The binder covers a mostly helical surface of its target, a nuclear transport factor 2 family protein from Actinomycetes. Neighboring loops and strands complete the site, which mixes hydrophobic, polar and acidic side chains. The binder is a 118-residue nanobody, numbered sequentially rather than by an antibody scheme. All structures and outcomes here are computed predictions, with no experiments behind them.

Target sequence: MTGCDAPTAAERAAATDTLTGLLHALDALDWAGARVYLADRLRTDYTELFGGEPAEQTGDELIAQWQGLLPGFTATQHLVGPALVQRRADGLRLETHVAGQHVVADAPGGQVWAVYGNYLVTLLPAGARYVITDLVLQLHFVNGNTDLPLLAAERATSDPRTPRAG

Starting nanobody: QVQLVEYGGGSVQAGGYLRLSCVASGSGFVIWQNGWYRQAPGKERELVASILSTGRTNYADSVKGRFTISRDNAKNTVYLQMNSLKPEDTAVYYCAALAGEGRWKVYWGQGTQVTVSS

In silico complex, binder last:
């Protein structure tokens, strides 16, 4: 990492809390809580996992995309490792390992689908917090039943799980 | 919206082969995962083969080694090559696609009958 100042401890904590906060909110289906961590417009790149092309979209559109998938799992849990954070001219850059566990109870072929990779995240200050402006999943591998996204996307419409209070 | 149409079903004797195709049409869609499902009378629908947009495939144990799923992106078409067919493969076969920008949806074809006689 050349040509950039090291981030302060506060900047490192804020960047890490932003991604971790987003992932906790997504696992809880707390859409309003998730939305606060997203810029009004951001770039997303999940092409290594799902194919297609990188997208530029609104934070609301990205929330709607997750609403079409995550409620179809019986449970999800996204764990991240310690982050590498760098200061850039236009904000902060964060890289961390992610392990996303996804369950559809009683799914034929196995009930677990797990995604392992890196999140590469760009964050800009927005008032007292940071918001994500670029979110990239760099895939290492998947494990388990790779049919679960197909099953969960259908279930998100026909039999979604209910968010739990608190 | 995505519309899926299956072709290639029919009757064949045990040990024979069939090739199913599923043509996707519509506008403004991105397909991330395709699947072939089958449903025999009185049984639950089961996924027999799937292919991700990355080219990664998966097969049910009952068809592994006999069925091959493939995809032709230029034609928006997914194929299921079914070899060494057995009477227990008799079912209605459905094409499925996980597609849609902004909201994830599964789209289904109408189904095509495959009958394998001894």
């Amino acid at each position: 990492m050349t040509g950039c100042d090291a981030p302060t401890a506060a900047e490192r904590a804020a960047a890490t809390d932003t991604l971790t906060g987003l992932l906790h909110a997504l696992d809880a289906l707390d859409w309003a809580g998730a939305r606060v961590y997203l810029a009004d417009r951001l770039r997303t790149d999940y092409t290594e996992l799902f194919g297609g092309e990188p997208a530029e979209q609104t934070g609301d559109e990205l929330i709607a995309q997750w609403q079409g998938l995550l409620p179809g799992f019986t449970a999800t849990q996204h764990l991240v490792g310690p982050a590498l954070v760098q200061r850039r001219a236009d904000g902060l850059r964060l890289e961390t390992h992610v392990a996303g566990q996804h369950v559809v109870a009683d799914a034929p072929g196995g009930q677990v689908w797990a995604v392992y990779g890196n999140y590469l995240v760009t964050l800009l200050p927005a008032g007292a917090r940071y918001v994500i402006t670029d979110l990239v999943l760099q895939l290492h591998f998947v494990n388990g039943n790779t049919d679960l996204p197909l099953l969960a996307a259908e279930r998100a419409t026909s039999d979604p799980r209910t968010p739990r209070a608190g | 919206q995505v519309q899926l149409v299956e072709y290639g079903g029919g009757s064949v004797q045990a040990g024979g082969y069939l090739r199913l195709s599923c043509v996707a049409s519509g506008s403004g869609f991105v397909i991330w995962q395709n699947g072939w499902y089958r449903q025999a009378p009185g049984k639950e629908r089961e996924l027999v083969a799937s292919i991700l947009s990355t080219g990664r495939t998966n097969y049910a144990d009952s068809v592994k080694g006999r069925f091959t799923i493939s995809r032709d992106n230029a034609k928006n078409t997914v194929y299921l090559q079914m070899n060494s067919l057995k009477p227990e493969d008799t079912a209605v076969y459905y094409c499925a696609a996980l597609a849609g920008e902004g909201r994830w949806k599964v789209y289904w074809g109408q189904g095509t009958q495959v009958t394998v006689s001894s």

Each design is made from the parent, the best sequence so far, and compared with it.

The first substitution, S53K, replaces a CDR2 serine that grazes target Phe50 and Gly51. The design scores below the parent. It yields no reliable pose, so contacts cannot explain the loss.

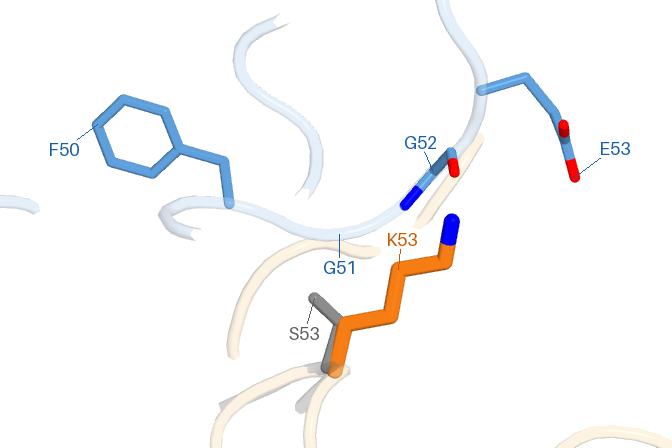
S53K laid onto the parent's pose near target Phe50 and Gly51, with the old side chain gray, the new one orange and target residues blue. Only one of the repeated predictions is pictured each time, with dashes for its possible hydrogen bonds; the discussion ignores those that don't recur across predictions.

S53V puts a small branched side chain in place of the same serine beside target Phe50 and Gly51. This also scores below the parent. Valine only brushes those residues, so it may give up the hydroxyl without gaining useful packing.

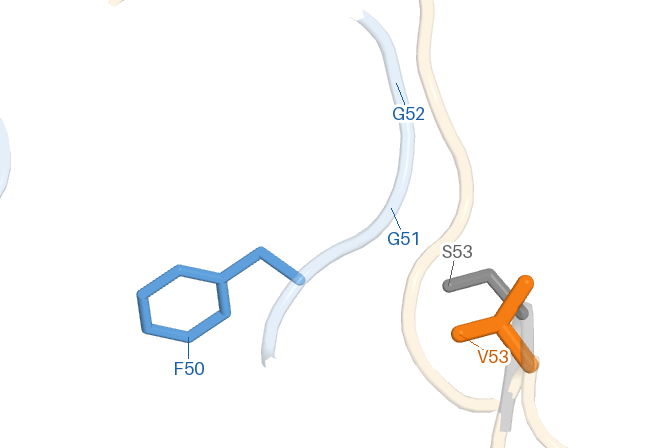
S53V beside target Phe50, Gly51 and Gly52.

T54N alters the next CDR2 residue, a threonine with no lasting hold on the target. The variant scores below the parent. Its placement is uncertain, and no lost contact accounts for the result.

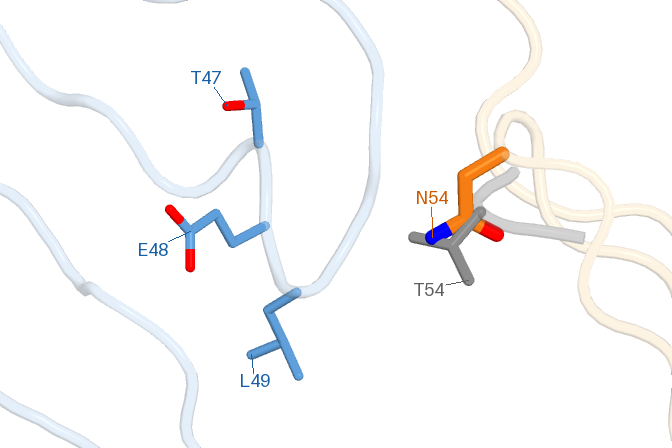
T54N with target Thr47, Glu48 and Leu49.

R56V+V106S replaces Arg56 in CDR2, which skims target Val142, and Val106 in CDR3, which rests against Leu150, Ala153 and Glu154 on a target helix. Together they score below the parent. Val56 lightly touches target Thr146, while Ser106 stays against Ala153 and Glu154 and hydrogen-bonds to the latter's backbone. Serine no longer covers target Leu150, which may be costly even though binder Ala96 now meets it, but neither substitution is isolated.

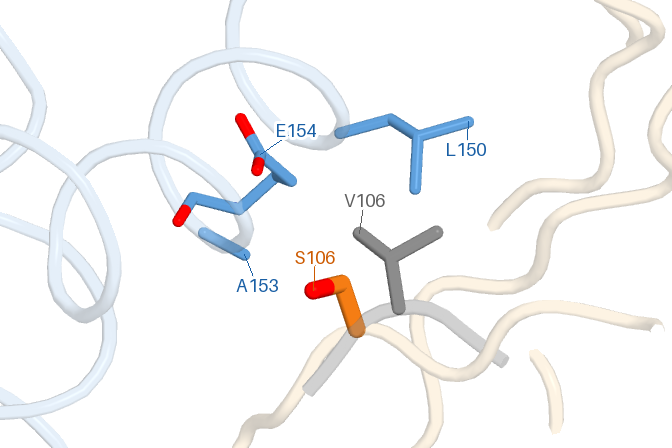
V106S against target Leu150, Ala153 and Glu154.

S50F replaces a CDR2 serine that hydrogen-bonds to target Asp147. It scores far below the parent, and no dependable complex emerges. A phenyl ring cannot supply that bond and probably crowds the carboxylate.

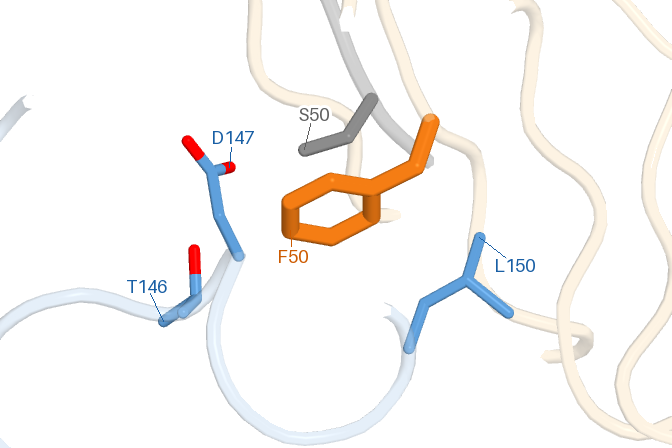
S50F near target Thr146, Asp147 and Leu150.

S50V+G102D changes that same partner of target Asp147, along with a CDR3 glycine in glancing contact with target Gln65. The pair scores far below the parent and cannot be placed with confidence. Loss of the serine hydroxyl would fit both designs at position 50, although the new aspartate may also contribute.

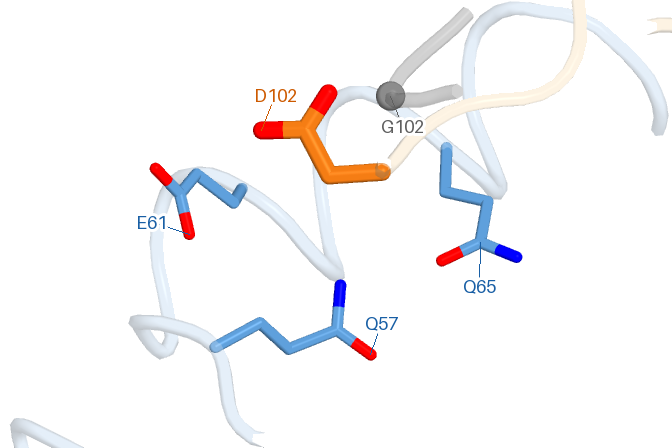
G102D with target Gln57, Glu61 and Gln65.

In W32H+R103Y, the outgoing residues are Trp32 of CDR1, which lies against target Phe50 and Gly51, and Arg103 of CDR3, which has no consistent partner. The result scores far below the parent, with an unresolved pose. The smaller, more polar histidine may cover target Phe50 poorly, but its effect cannot be separated from the tyrosine's.

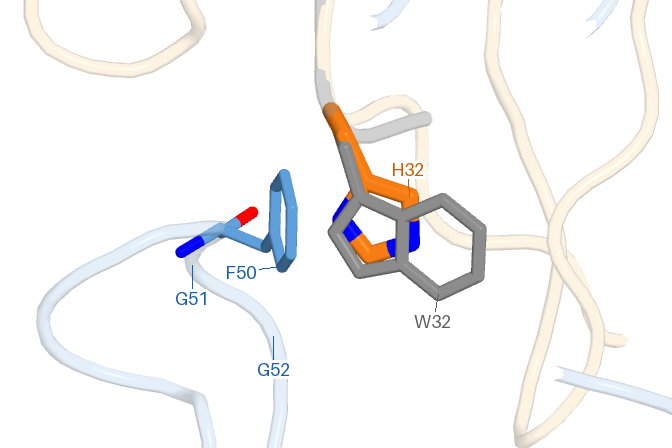
W32H beside target Phe50, Gly51 and Gly52.

S50F+S53F exchanges two CDR2 serines, one bonded to target Asp147 and the other at the edge of target Phe50 and Gly51. This design scores far below the parent and has no trustworthy pose. Because S50F alone causes a large drop, the result says little about phenylalanine at position 53.

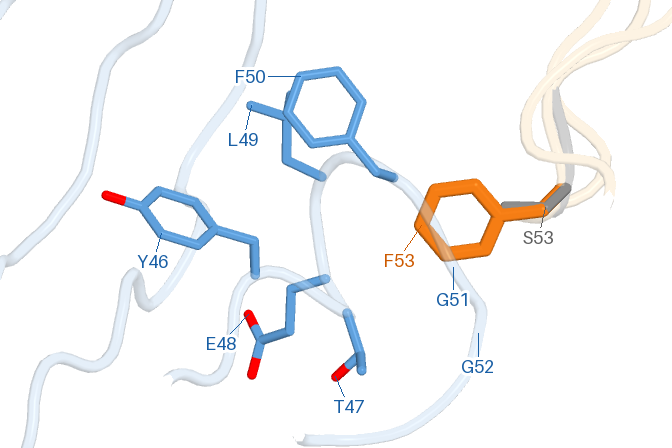
S53F laid onto the parent's pose, with target residues Tyr46 through Gly52.

V106R places a long, charged side chain where valine meets target Leu150, Ala153 and Glu154. It scores far below the parent, and its contacts cannot be assigned reliably. Although the glutamate offers an opposite charge, this result and the earlier serine variant suggest that the helix face prefers a compact hydrophobic partner.

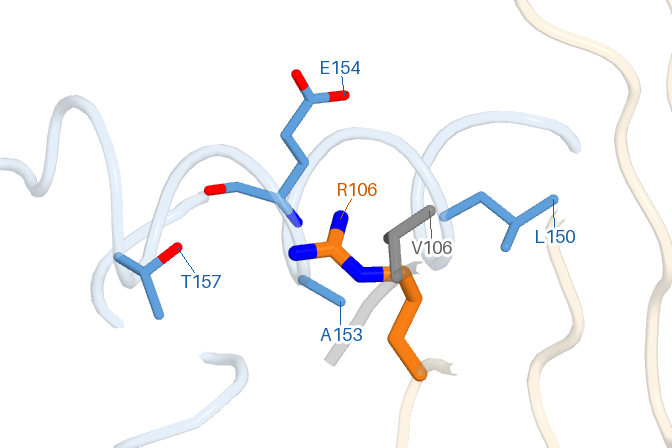
V106R with target Leu150, Ala153, Glu154 and Thr157.

W32Y+G102R replaces the tryptophan lying on target Phe50 and Gly51 and the glycine that grazes target Gln65. The combination scores above the parent, and both substitutions are carried forward. Tyr32 keeps the Phe50 contact, and Arg102 forms a hydrogen bond with Gln65, backbone to backbone. In the framework, Tyr37 and Trp108 gain hydrogen bonds to target Asp147 and Glu154, respectively, while binder Ser50 loses its bond to Asp147 and Trp104 leaves Gln65. Tyrosine plausibly preserves enough aromatic surface while the interface readjusts, but neither substitution can take the credit alone.

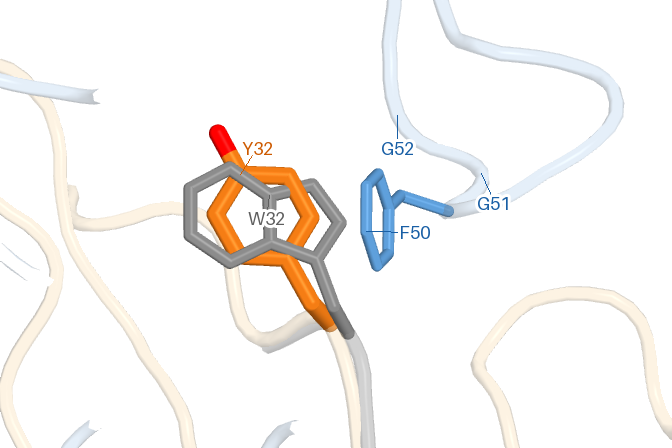
W32Y beside target Phe50, Gly51 and Gly52.

N58H+R103W changes Asn58 in CDR2, which just reaches target Thr146, and Arg103, which in this parent sits against target Gly68. The design scores far below the parent. Either ring may be hard to accommodate, but without a credible pose the cause remains open.

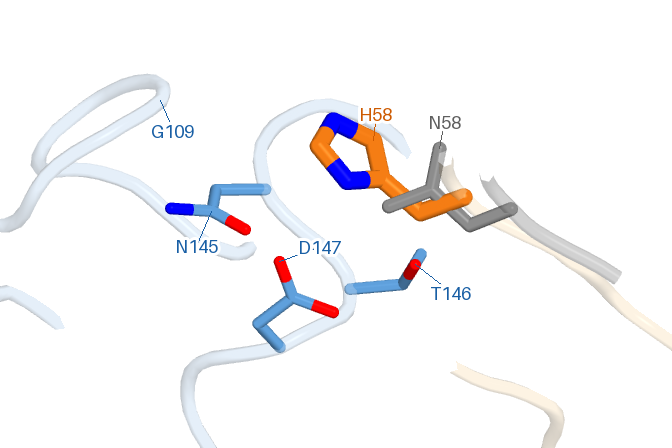
N58H near target Asn145, Thr146 and Asp147.

S53W replaces a serine that now hydrogen-bonds to the backbone of target Phe50 and Gly51. It scores far above the parent and takes its place. Trp53 hydrogen-bonds to the backbone of target Leu49 and spreads across Leu49, Phe50 and Gly51. Elsewhere, binder Val30 meets target Gly52, Tyr32 reaches target Pro149, Ser50 takes back the Asp147 bond from Tyr37, and Trp104 loses target Leu69. The likely advantage is that an indole combines a broad, flat surface with a hydrogen-bond donor. Lysine, valine and phenylalanine lack that combination, though they were tested on an earlier parent.

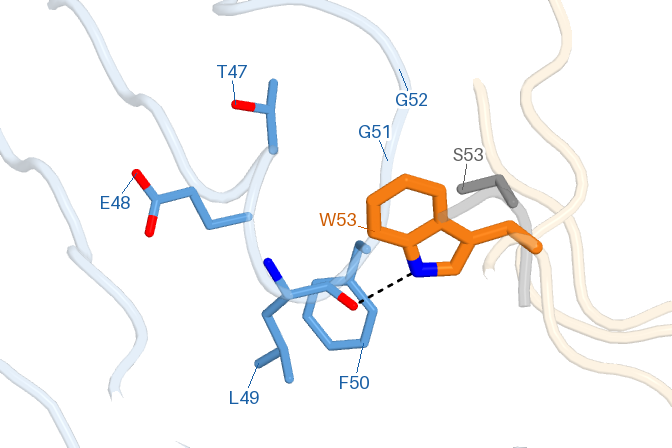
S53W with target residues Thr47 through Gly52.

G100L adds a side chain at a CDR3 glycine that makes no persistent contact. Scoring above the parent, this design becomes the new one. Leu100 lies against target Gln65, and binder Trp104 regains target Leu69. The gain may come from the added packing, from a less flexible loop, or from both.

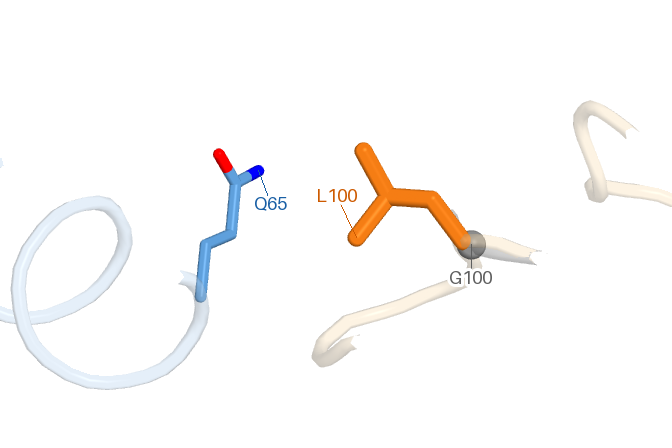
G100L beside target Gln65.

V30H replaces the CDR1 valine resting on target Gly52. The design scores about level with the parent, so valine stays. His30 contacts target Gly51 and Gly52 and hydrogen-bonds to the backbone of Phe50 and Gly52. These bonds may only repay the cost of removing water from the polar groups.

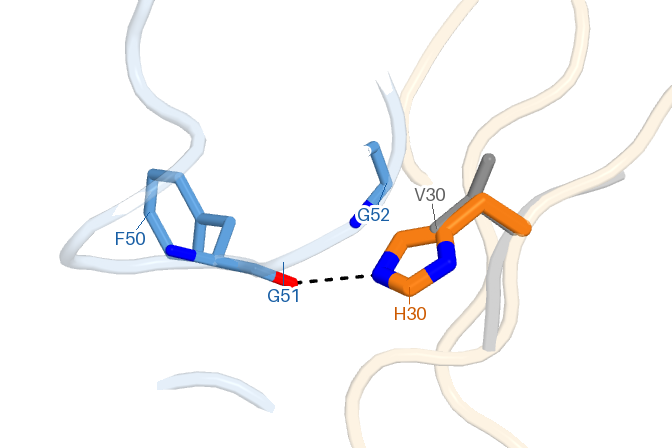
V30H beside target Phe50, Gly51 and Gly52.

V30H+R102G repeats that substitution next to target Gly52 and removes Arg102, which by now forms a salt bridge with target Glu61. It scores roughly even with the parent, which is retained. His30 makes the same contacts as before, while Gly102 only skirts target Glu61 and Gln65. Since V30H alone is neutral, the salt bridge appears to add little in this setting.

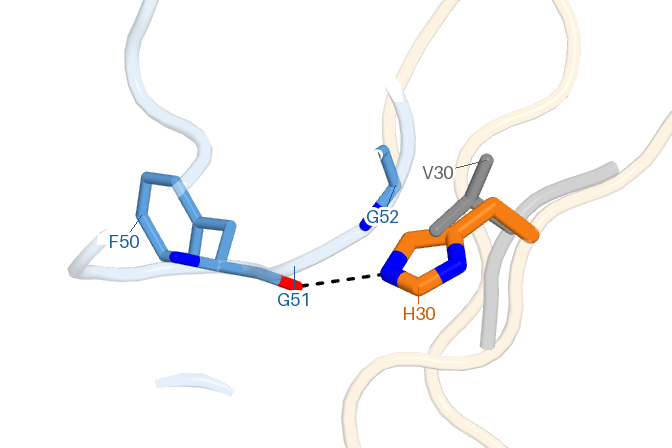
V30H in the double substitution, with target Phe50, Gly51 and Gly52.

The best design overall is W32Y+S53W+G100L+G102R, which scores far above the starting nanobody and has a confidently predicted interface.

Final sequence: QVQLVEYGGGSVQAGGYLRLSCVASGSGFVIYQNGWYRQAPGKERELVASILWTGRTNYADSVKGRFTISRDNAKNTVYLQMNSLKPEDTAVYYCAALALERRWKVYWGQGTQVTVSS

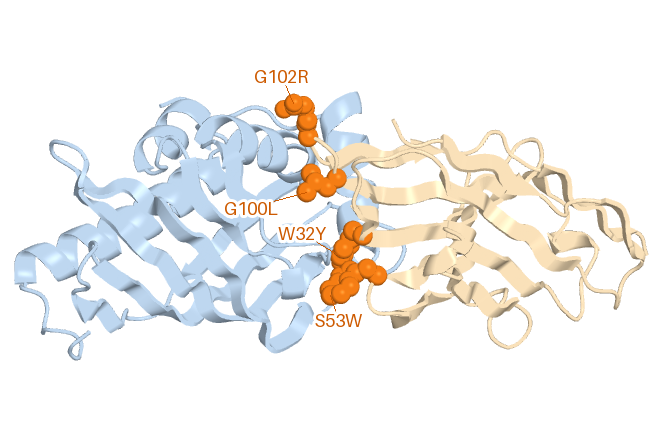
The final complex, with the target pale blue, the binder pale orange and side chains that differ from the start shown as orange spheres.

The predictions favor a binder that surrounds target Phe50 with aromatic side chains: Tyr32, Trp104 and especially Trp53, which also bonds to the target backbone. At target Asp147 they favor neutral hydrogen-bonding partners, supplied by Gln33, Ser50 and Asn58. The target helix from Pro149 to Glu154 suits aliphatic residues at binder positions 98 and 106, with framework Arg45 and Trp108 engaging the glutamate. Leucine at position 100 adds useful packing against target Gln65, whereas position 30 accepts valine or histidine and Arg102 seems dispensable.

For predicted binding, the main things to avoid are a hydrophobic replacement for Ser50, arginine at 106, lysine or valine at 53, and asparagine at 54. Serine at 106, histidine at 32 or 58 and aromatic residues at 103 are also suspect, although each appears only alongside another substitution.